# Mutating a minibinder against competence protein ComK

The target was competence protein ComK from an unclassified Absiella, possibly a single domain of it.

Target sequence: MIYLLYEKYPDVYCLSEKGVHCFKDTHSVKLIDRWCLRYGSSYEGRKAACQKVCGIHQKIPILLSEKTKDILFPLSDIRKDECIWLNYRAIISVKTKKDSVCILFEDGKTITLHKDIRGIKRQQTICKMFLNSLMK

Starting minibinder: SAEERIDDKLDVLKERKITDYLIIQDGNIANVIVSFNGGKAFYLRFPILEMDKDRFRELMERLEALQ

Predicted structure:
């Protein structure tokens, strides 16, 4: 299970329950598209669904599995070189620490990043809205 | 020695201005991905339990100096 993707051109760092792995010479959208194919869809198809359902145009979450609530959401425009993706279902807590944010994942792993907590909370709210709309 | 390897990694952080960082703590390992101006990111692993409190403080101070 993926907790985080950290895209740092030309590579993507991935945090999972197995630890940190670096995917060389790729980018996050390509990896996410491969994972979408396992669920019978594509990155573009899942992006379009969330855009239409949630009425959003930027930082579009990608639902991988409605059953498990695995949703990868970006913290910035994916066209930027330093995009971070988080898995909605893997996050236990998000807390501020001075000018940084600490995220606790379900197995006790943590990350610290230099981002605004409000942006992360907004993306979590969008993911929750999306799941709720699909349950109707 | 493990202490010399930790000091070498801390020296990397001293030699350049850090523009961004991500810290991933996985048990006793701090995985630090740092960006420096004009370069590729560096991936550094710090064995937290093998670091004394002064070295750990130095690590955190270097990363937090981005504010």
């Amino acid at each position: 299970m993926i907790y985080l993707l950290y895209e740092k051109y030309p590579d993507v760092y991935c945090l999972s329950e197995k630890g940190v792995h670096c995917f060389k010479d790729t980018h996050s959208v390509k990896l996410i598209d491969r994972w979408c194919l396992r669920y019978g869809s594509s990155y573009e198809g899942r992006k379009a669904a969330c855009q239409k359902v949630c009425g959003i145009h930027q930082k579009i979450p990608i639902l991988l599995s409605e059953k498990t609530k695995d949703i990868l959401f970006p913290l910035s425009d994916i066209r930027k070189d330093e995009c971070i993706w988080l898995n909605y279902r893997a996050i236990i807590s998000v807390k501020t620490k001075k000018d940084s944010v600490c995220i606790l994942f379900e197995d006790g792993k943590t990350i610290t990043l230099h981002k605004d907590i409000r942006g992360i909370k907004r993306q979590q709210t969008i993911c929750k809205m999306f799941l709720n709309s699909l349950m109707k | 020695s493990a202490e010399e390897r930790i000091d070498d990694k801390l020296d990397v952080l001293k030699e350049r201005k850090i523009t961004d960082y991500l810290i991933i703590q996985d048990g006793n390992i701090a995985n630090v991905i740092v960006s420096f101006n004009g370069g590729k990111a560096f991936y550094l692993r710090f064995p937290i339990l093998e670091m004394d409190k002064d070295r750990f403080r130095e690590l955190m101070e270097r990363l937090e100096a981005l504010q």

Every structure and every effect on binding below was a computational prediction, not a measurement.

## Round 1: L22V/Q25R/A41P

The L22V/Q25R/A41P variant was a keeper, predicted to bind the target better, and became the parent sequence. In the binder's first strand, the smaller Val22 gave up the target's Leu4 but picked up Ile111, keeping Tyr6 and Leu113. Arg25 retained the backbone hydrogen bond to target Thr110, and loop residue Pro41 sat against target Lys8, as alanine had. Binder Asp20 also gained a hydrogen bond to target His114. No single mutation could be credited.

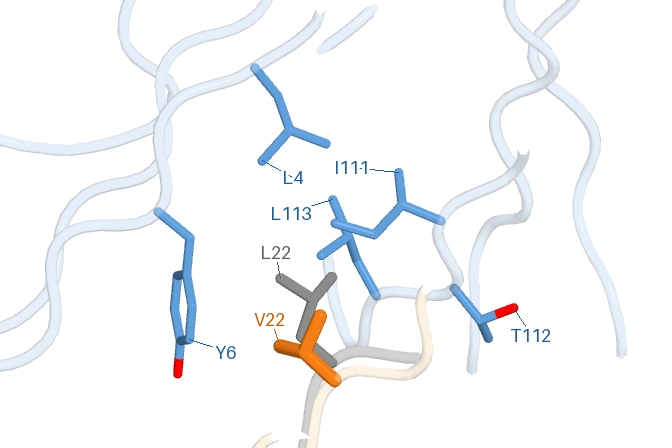
L22V, with the old side chain in gray, the new one in orange, and target Leu4, Tyr6, Ile111, Thr112 and Leu113 in blue. These views use one predicted model apiece and draw its polar contacts as dashes; the text counts only contacts that most of the models share.

## Round 2: R5I

Here R5I raised predicted binding greatly and was carried forward. Neither side chain at this spot in the first helix made a lasting target contact. Nearby, however, binder Asp7 gained a salt bridge to target Lys97, and binder Leu10 settled against Lys97 and Thr112. Removing a positive charge may have helped the helix approach this lysine-rich patch. In exchange, Val22 let go of target Ile111 and Leu113, and Asp20 of target His114.

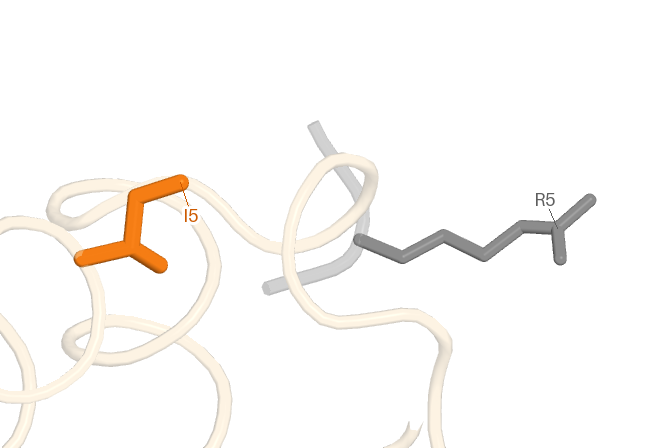
R5I, with the old binder laid onto the new pose and no target residue near enough to draw.

## Round 3: Y21S/N31L/S35Q

The Y21S/N31L/S35Q variant's modelled grip was far looser than before, so the parent sequence stayed. In the first strand, Tyr21 had hydrogen-bonded to target Ser100 and rested on Leu113 and His114, whereas serine only grazed the surface. Leu31, in the second strand, still met target Val20, and loop residue Gln35 kept the hydrogen bond to target Lys8 while adding packing. Losing the tyrosine was the most visible candidate for the decline.

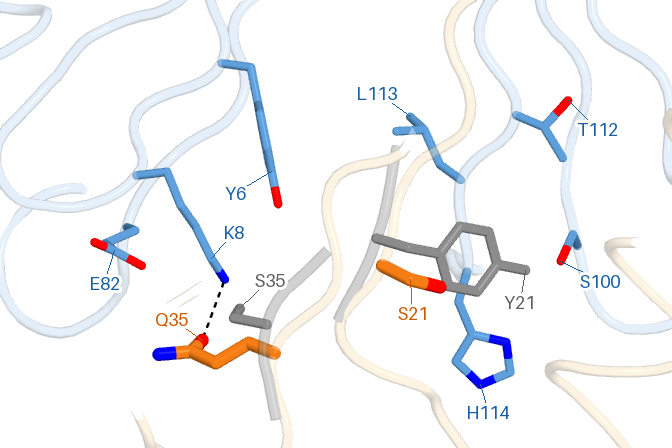
Y21S and S35Q, with target Lys8, Ser100, Thr112, Leu113 and His114.

## Round 4: T19H/D20R/V22S

Our calculations indicated that T19H/D20R/V22S strongly disfavored complex formation, and it was dropped. No reliable binding pose emerged. In the parent sequence, loop residue Thr19 touched target His114, Asp20 hydrogen-bonded to target Tyr6 and paired with Lys8, and Val22 leaned on that same tyrosine. Arginine may have repelled the lysine, while serine offered the aromatic ring little nonpolar surface.

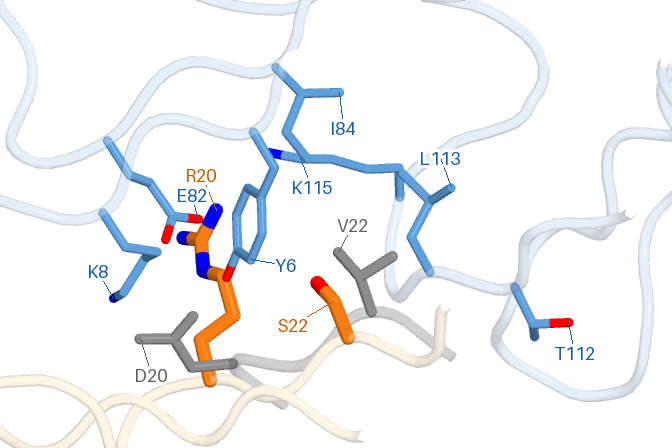
V22S and D20R laid onto the earlier design's pose, with target Tyr6, Lys8, Glu82 and Leu113.

## Round 5: S1G/N31F

In the S1G/N31F variant, predicted recognition of the target was far poorer, and neither mutation was kept. The binder could not be placed with confidence. Its N-terminal Ser1 had made no stable contact, whereas Asn31 had lain against target Val20, so the bulky phenylalanine seemed the likelier cause.

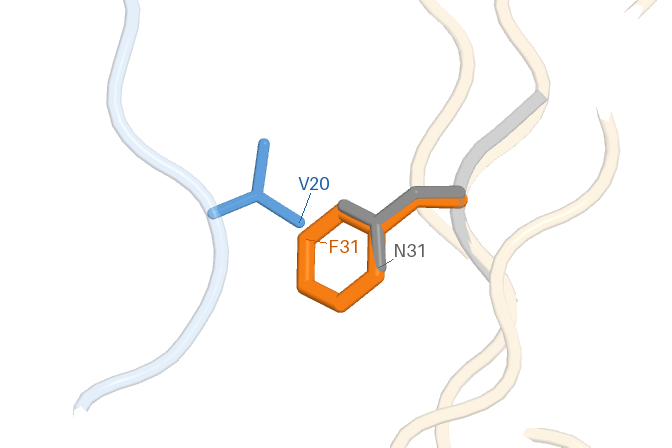
N31F beside target Val20.

## Round 6: L10A

The computed verdict on L10A was strongly detrimental, and leucine stayed. Alanine no longer reached target Lys97 or Thr112. The helix also lost its salt bridges from Asp7 and Asp11 to target Lys97 and Lys98, respectively. Since this mutation came alone, it suggested that the leucine's nonpolar bulk seated the helix where those charges could pair.

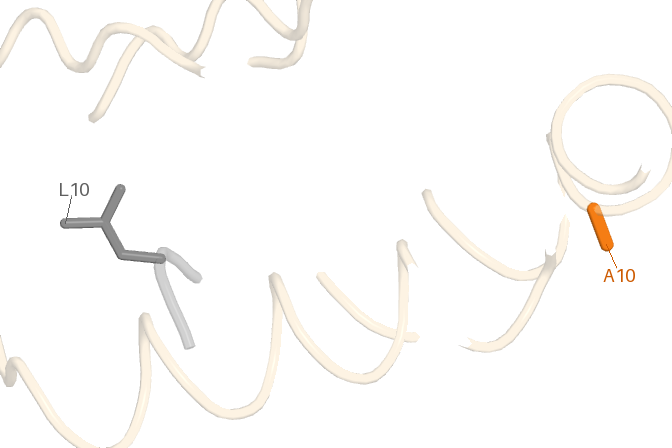
L10A, with the old binder superimposed on the new pose and no target residue within drawing range.

## Round 7: R25M/I33V

The R25M/I33V variant was one to drop, expected to bind the target far worse. Met25 preserved the backbone bond to target Thr110, and Val33, in the second strand, still touched target Tyr6 and Tyr13. Farther away, binder Asp7 and Leu10 lost their hold on target Lys97, and Leu10 also left Thr112. The contacts at the mutated positions did not explain this.

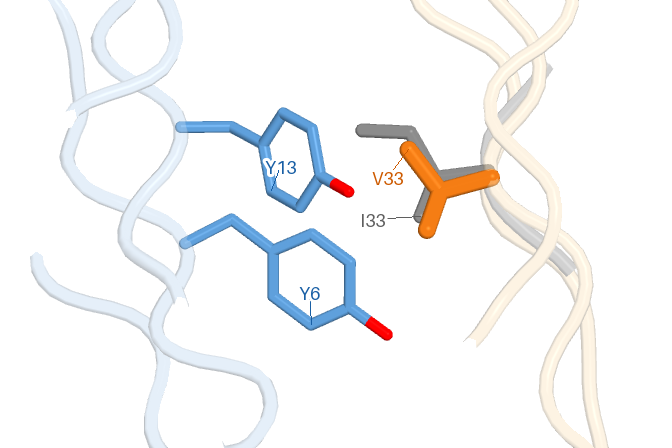
I33V with target Tyr6 and Tyr13.

## Round 8: D26L

Here D26L sharply lowered predicted binding and was discarded. Asp26, at the end of the first strand, had rested against target Lys109 and formed a salt bridge with it. Leucine could offer no matching charge, and the variant had no dependable pose. That ion pair probably helped fasten the strand's end.

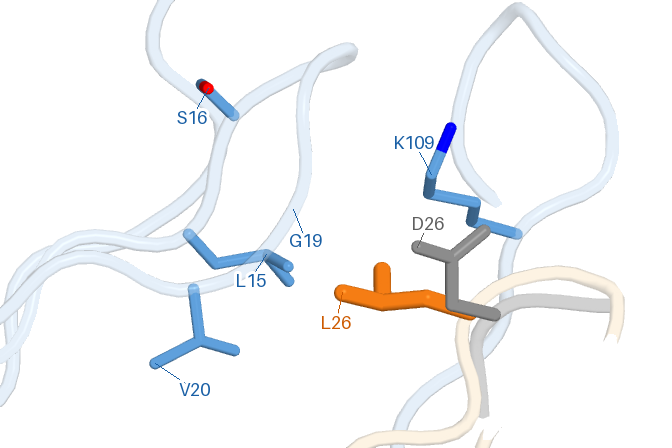
D26L with target Leu15, Ser16, Gly19, Val20 and Lys109.

## Round 9: V22L/N31H

The V22L/N31H variant's predicted grip was tighter than before, making it the new parent sequence. Valine had touched only target Tyr6, while the restored leucine also reached Leu4 and Ile111. His31 stayed on target Val20, and binder Asp20 lost its hydrogen bond to target Tyr6. The longer leucine plausibly filled the hydrophobic patch better, although histidine may have contributed, and the opposite swap at position 22 had been part of the gain in round 1.

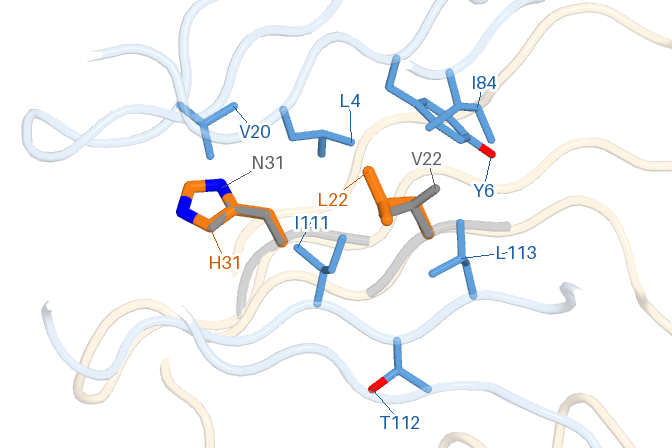
V22L and N31H, with target Leu4, Tyr6, Val20 and Ile111.

## Round 10: K9W/K14S

Our calculations indicated that K9W/K14S favored complex formation, and both first-helix mutations joined the parent sequence. Trp9, like the lysine before it, had no persistent target contact. Lys14 had lain against target Asp99, which serine only brushed. These contacts did not account for the gain, though shedding positive charge may have eased repulsion from target Lys97 and Lys98.

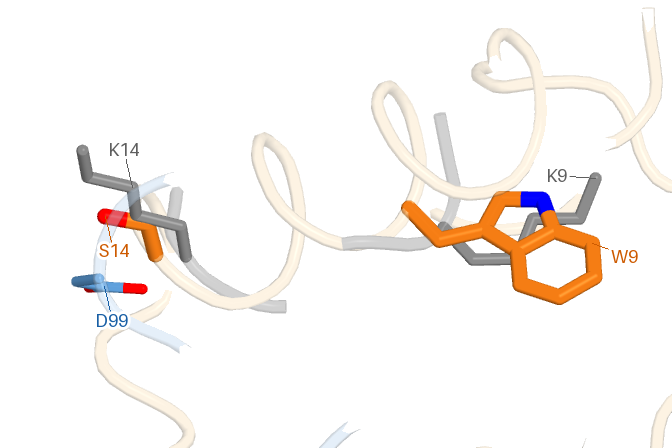
K14S and K9W, with target Asp99.

## Round 11: R25Q/H31E/R55K

In the R25Q/H31E/R55K variant, predicted recognition of the target was essentially intact, and the parent sequence stayed. Gln25 kept the backbone bond to target Thr110, Glu31 still met target Val20, and position 55 in the second helix remained outside the interface. Binder Ile24 and Tyr43 slipped off target Val20 and Tyr13, respectively, at no evident net cost.

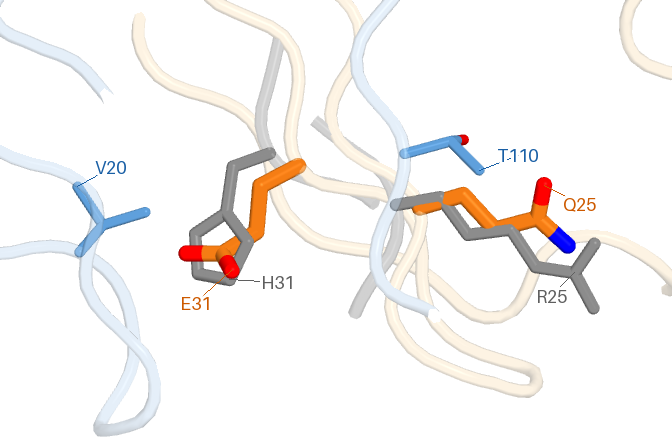
R25Q and H31E, with target Val20 and Thr110.

## Round 12: W9Y/R25Q

The W9Y/R25Q variant was judged inconsequential for predicted binding and was not adopted. Position 9 traded one aromatic ring for another, neither steadily engaging the target. Position 25 bonded to target Thr110 through its backbone, which probably explained why glutamine could stand in for arginine.

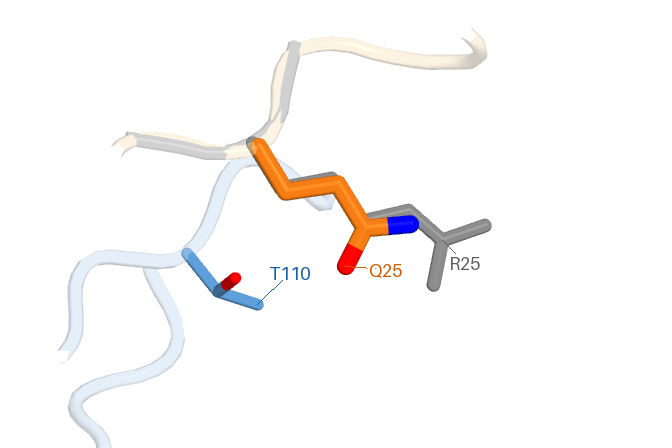
R25Q with target Thr110.

## Round 13: R25E/S35D

The R25E/S35D variant was set aside, predicted to bind the target far worse. Glu25 maintained the backbone bond to target Thr110. Asp35 replaced serine's hydrogen bond to target Lys8 with a salt bridge, but also brought negative charge close to target Glu82. Meanwhile, binder Asp7 and Leu10 disengaged from target Lys97. Repulsion and a less settled helix may have outweighed the new ion pair.

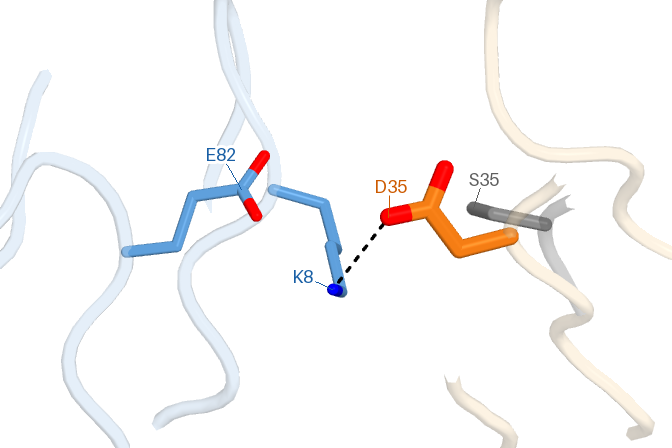
S35D with target Lys8 and Glu82.

## Round 14: I24N/S35W

Here I24N/S35W lowered computed binding steeply and was rejected. No trustworthy pose remained to inspect. First-strand Ile24 had nestled among target Leu15, Val20 and Ile111, a hydrophobic cluster likely to suit polar asparagine poorly. Tryptophan may also have crowded the spot where little Ser35 had bonded to target Lys8.

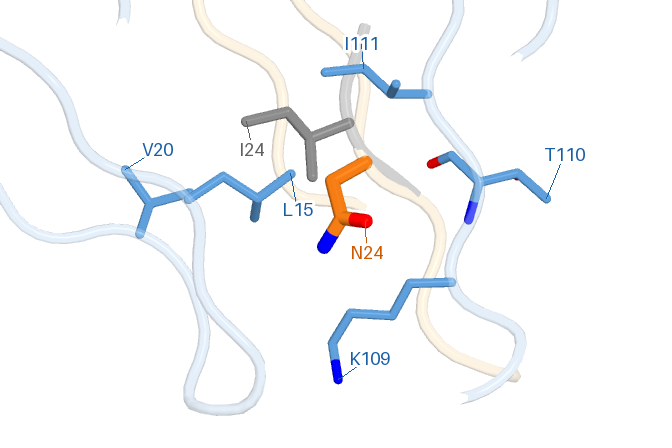
I24N with target Leu15, Val20, Lys109, Thr110 and Ile111.

## Round 15: L10D/L22F

The L10D/L22F variant's modelled grip was much looser than that of the parent sequence, which was retained. Phe22 kept leucine's partners and added target Ile84 and Leu113. Asp10, however, abandoned the packing against target Lys97, Lys98 and Thr112 and hydrogen-bonded to Ser100, while binder Tyr21 lost its own bond to that serine. Given round 6, losing Leu10 was a likely cause, and the phenylalanine's own effect remained unknown.

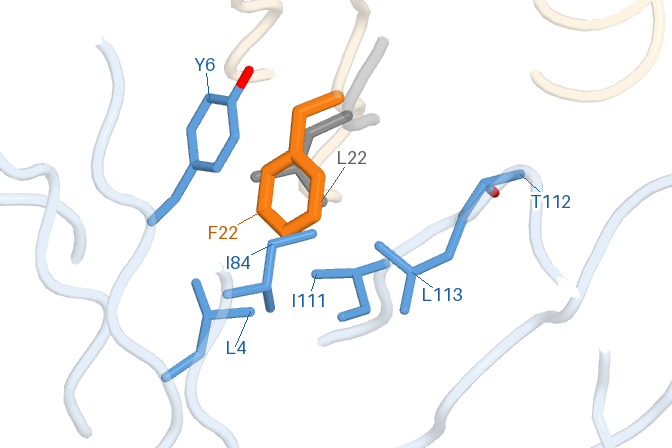
L22F with target Leu4, Tyr6, Ile84, Ile111 and Leu113.

## Round 16: L22I/D26N/S35Y

Our calculations indicated that L22I/D26N/S35Y heavily disfavored complex formation, and it went no further. The binder's placement became uncertain. Neutral Asn26 could not sustain the salt bridge to target Lys109, echoing round 8. Isoleucine's different branching beside target Leu4, Tyr6 and Ile111, or tyrosine's bulk near target Lys8, could also have hurt.

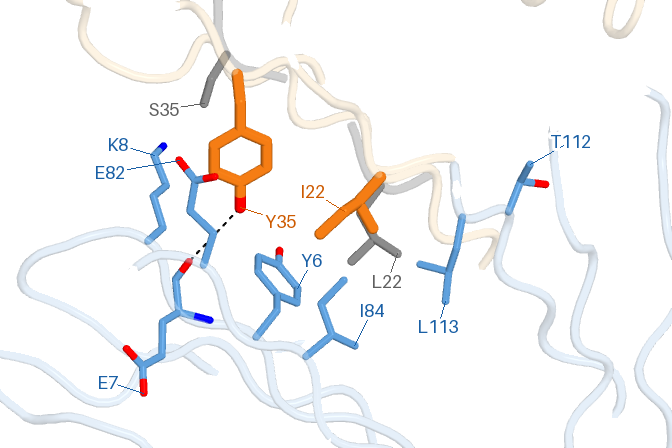
L22I and S35Y, with target Tyr6, Lys8, Glu82, Ile84 and Leu113.

## Round 17: I6E/Y21S

In the I6E/Y21S variant, computed recognition of the target was much poorer, so the parent sequence stood. Helix residue Ile6 had only skimmed target Lys97, and glutamate found no steady partner. Ser21 lost the tyrosine's contacts with target Ser100, Leu113 and His114. The binder shifted, and its Asp7 and Leu10 came away from target Lys97. As in round 3, this pointed toward Tyr21 without isolating it.

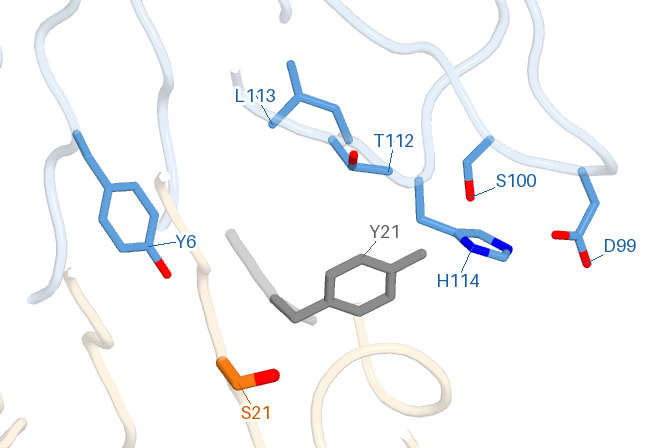
Y21S with target Ser100, Thr112, Leu113 and His114.

## Round 18: D20F/Y21L/H31F

For D20F/Y21L/H31F, the predicted verdict was severely detrimental, and the mutations were not kept. No convincing complex was found. Phe20 lacked the charge that had paired with target Lys8, Leu21 lacked the hydroxyl that had bonded to target Ser100, and Phe31 replaced a polar neighbor of target Val20. Added hydrophobicity apparently could not substitute for those polar groups.

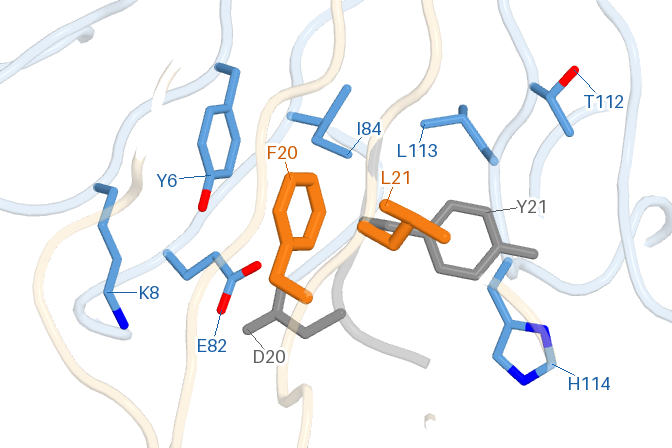
Y21L and D20F, with target Tyr6, Lys8, Glu82, Leu113 and His114.

## The resulting design

The best design came from round 10 and differed from the start by R5I/K9W/K14S/Q25R/N31H/A41P. It was predicted to bind far better than the starting minibinder, with a confidently modelled interface.

Final sequence: SAEEIIDDWLDVLSERKITDYLIIRDGNIAHVIVSFNGGKPFYLRFPILEMDKDRFRELMERLEALQ

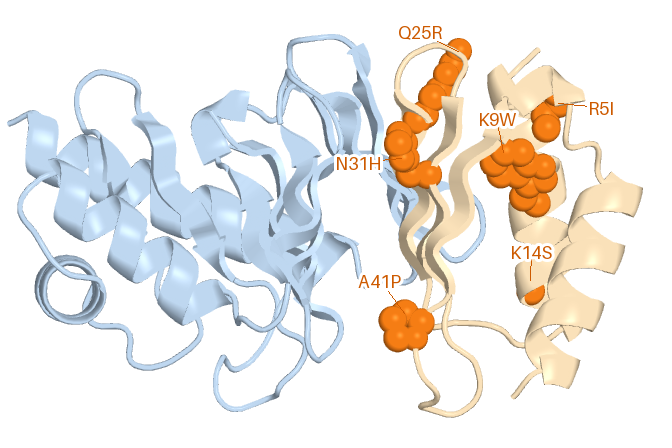
The whole final complex, with the target in pale blue, the binder in pale orange, and side chains that differ from the start as orange spheres.

## What ComK wanted from a binder

The predictions favored a first strand paired with the target's, through backbone bonds from binder positions 23 and 25 to target Thr112 and Thr110. Aliphatic Leu22 and Ile24 covered the target's hydrophobic surface, while binder Ile33 and Tyr43 extended that cover over target Tyr13. Polar contacts framed this core: Asp20 with target Lys8, Tyr21 with target Ser100, and Asp26 with target Lys109.

They also favored a first helix seated by Leu10, with Asp7 and Asp11 facing target Lys97 and Lys98. Single mutations gave the firmest support for a sizable nonpolar residue at binder position 10, an acid at 26, and isoleucine over arginine at 5, even without a direct contact there. Replacing the lysines at 9 and 14 together also helped.

The clearest things to avoid were shrinking Leu10 and removing the charge of Asp26. Evidence from combined mutations was less certain, but the predictions favored keeping Asp20, Tyr21, Ile24 and Ile33, with leucine or valine at 22, arginine or glutamine at 25, and a polar residue over leucine or phenylalanine at 31. At position 35 they favored small, neutral serine, since every variant with a larger or acidic side chain there fared far worse.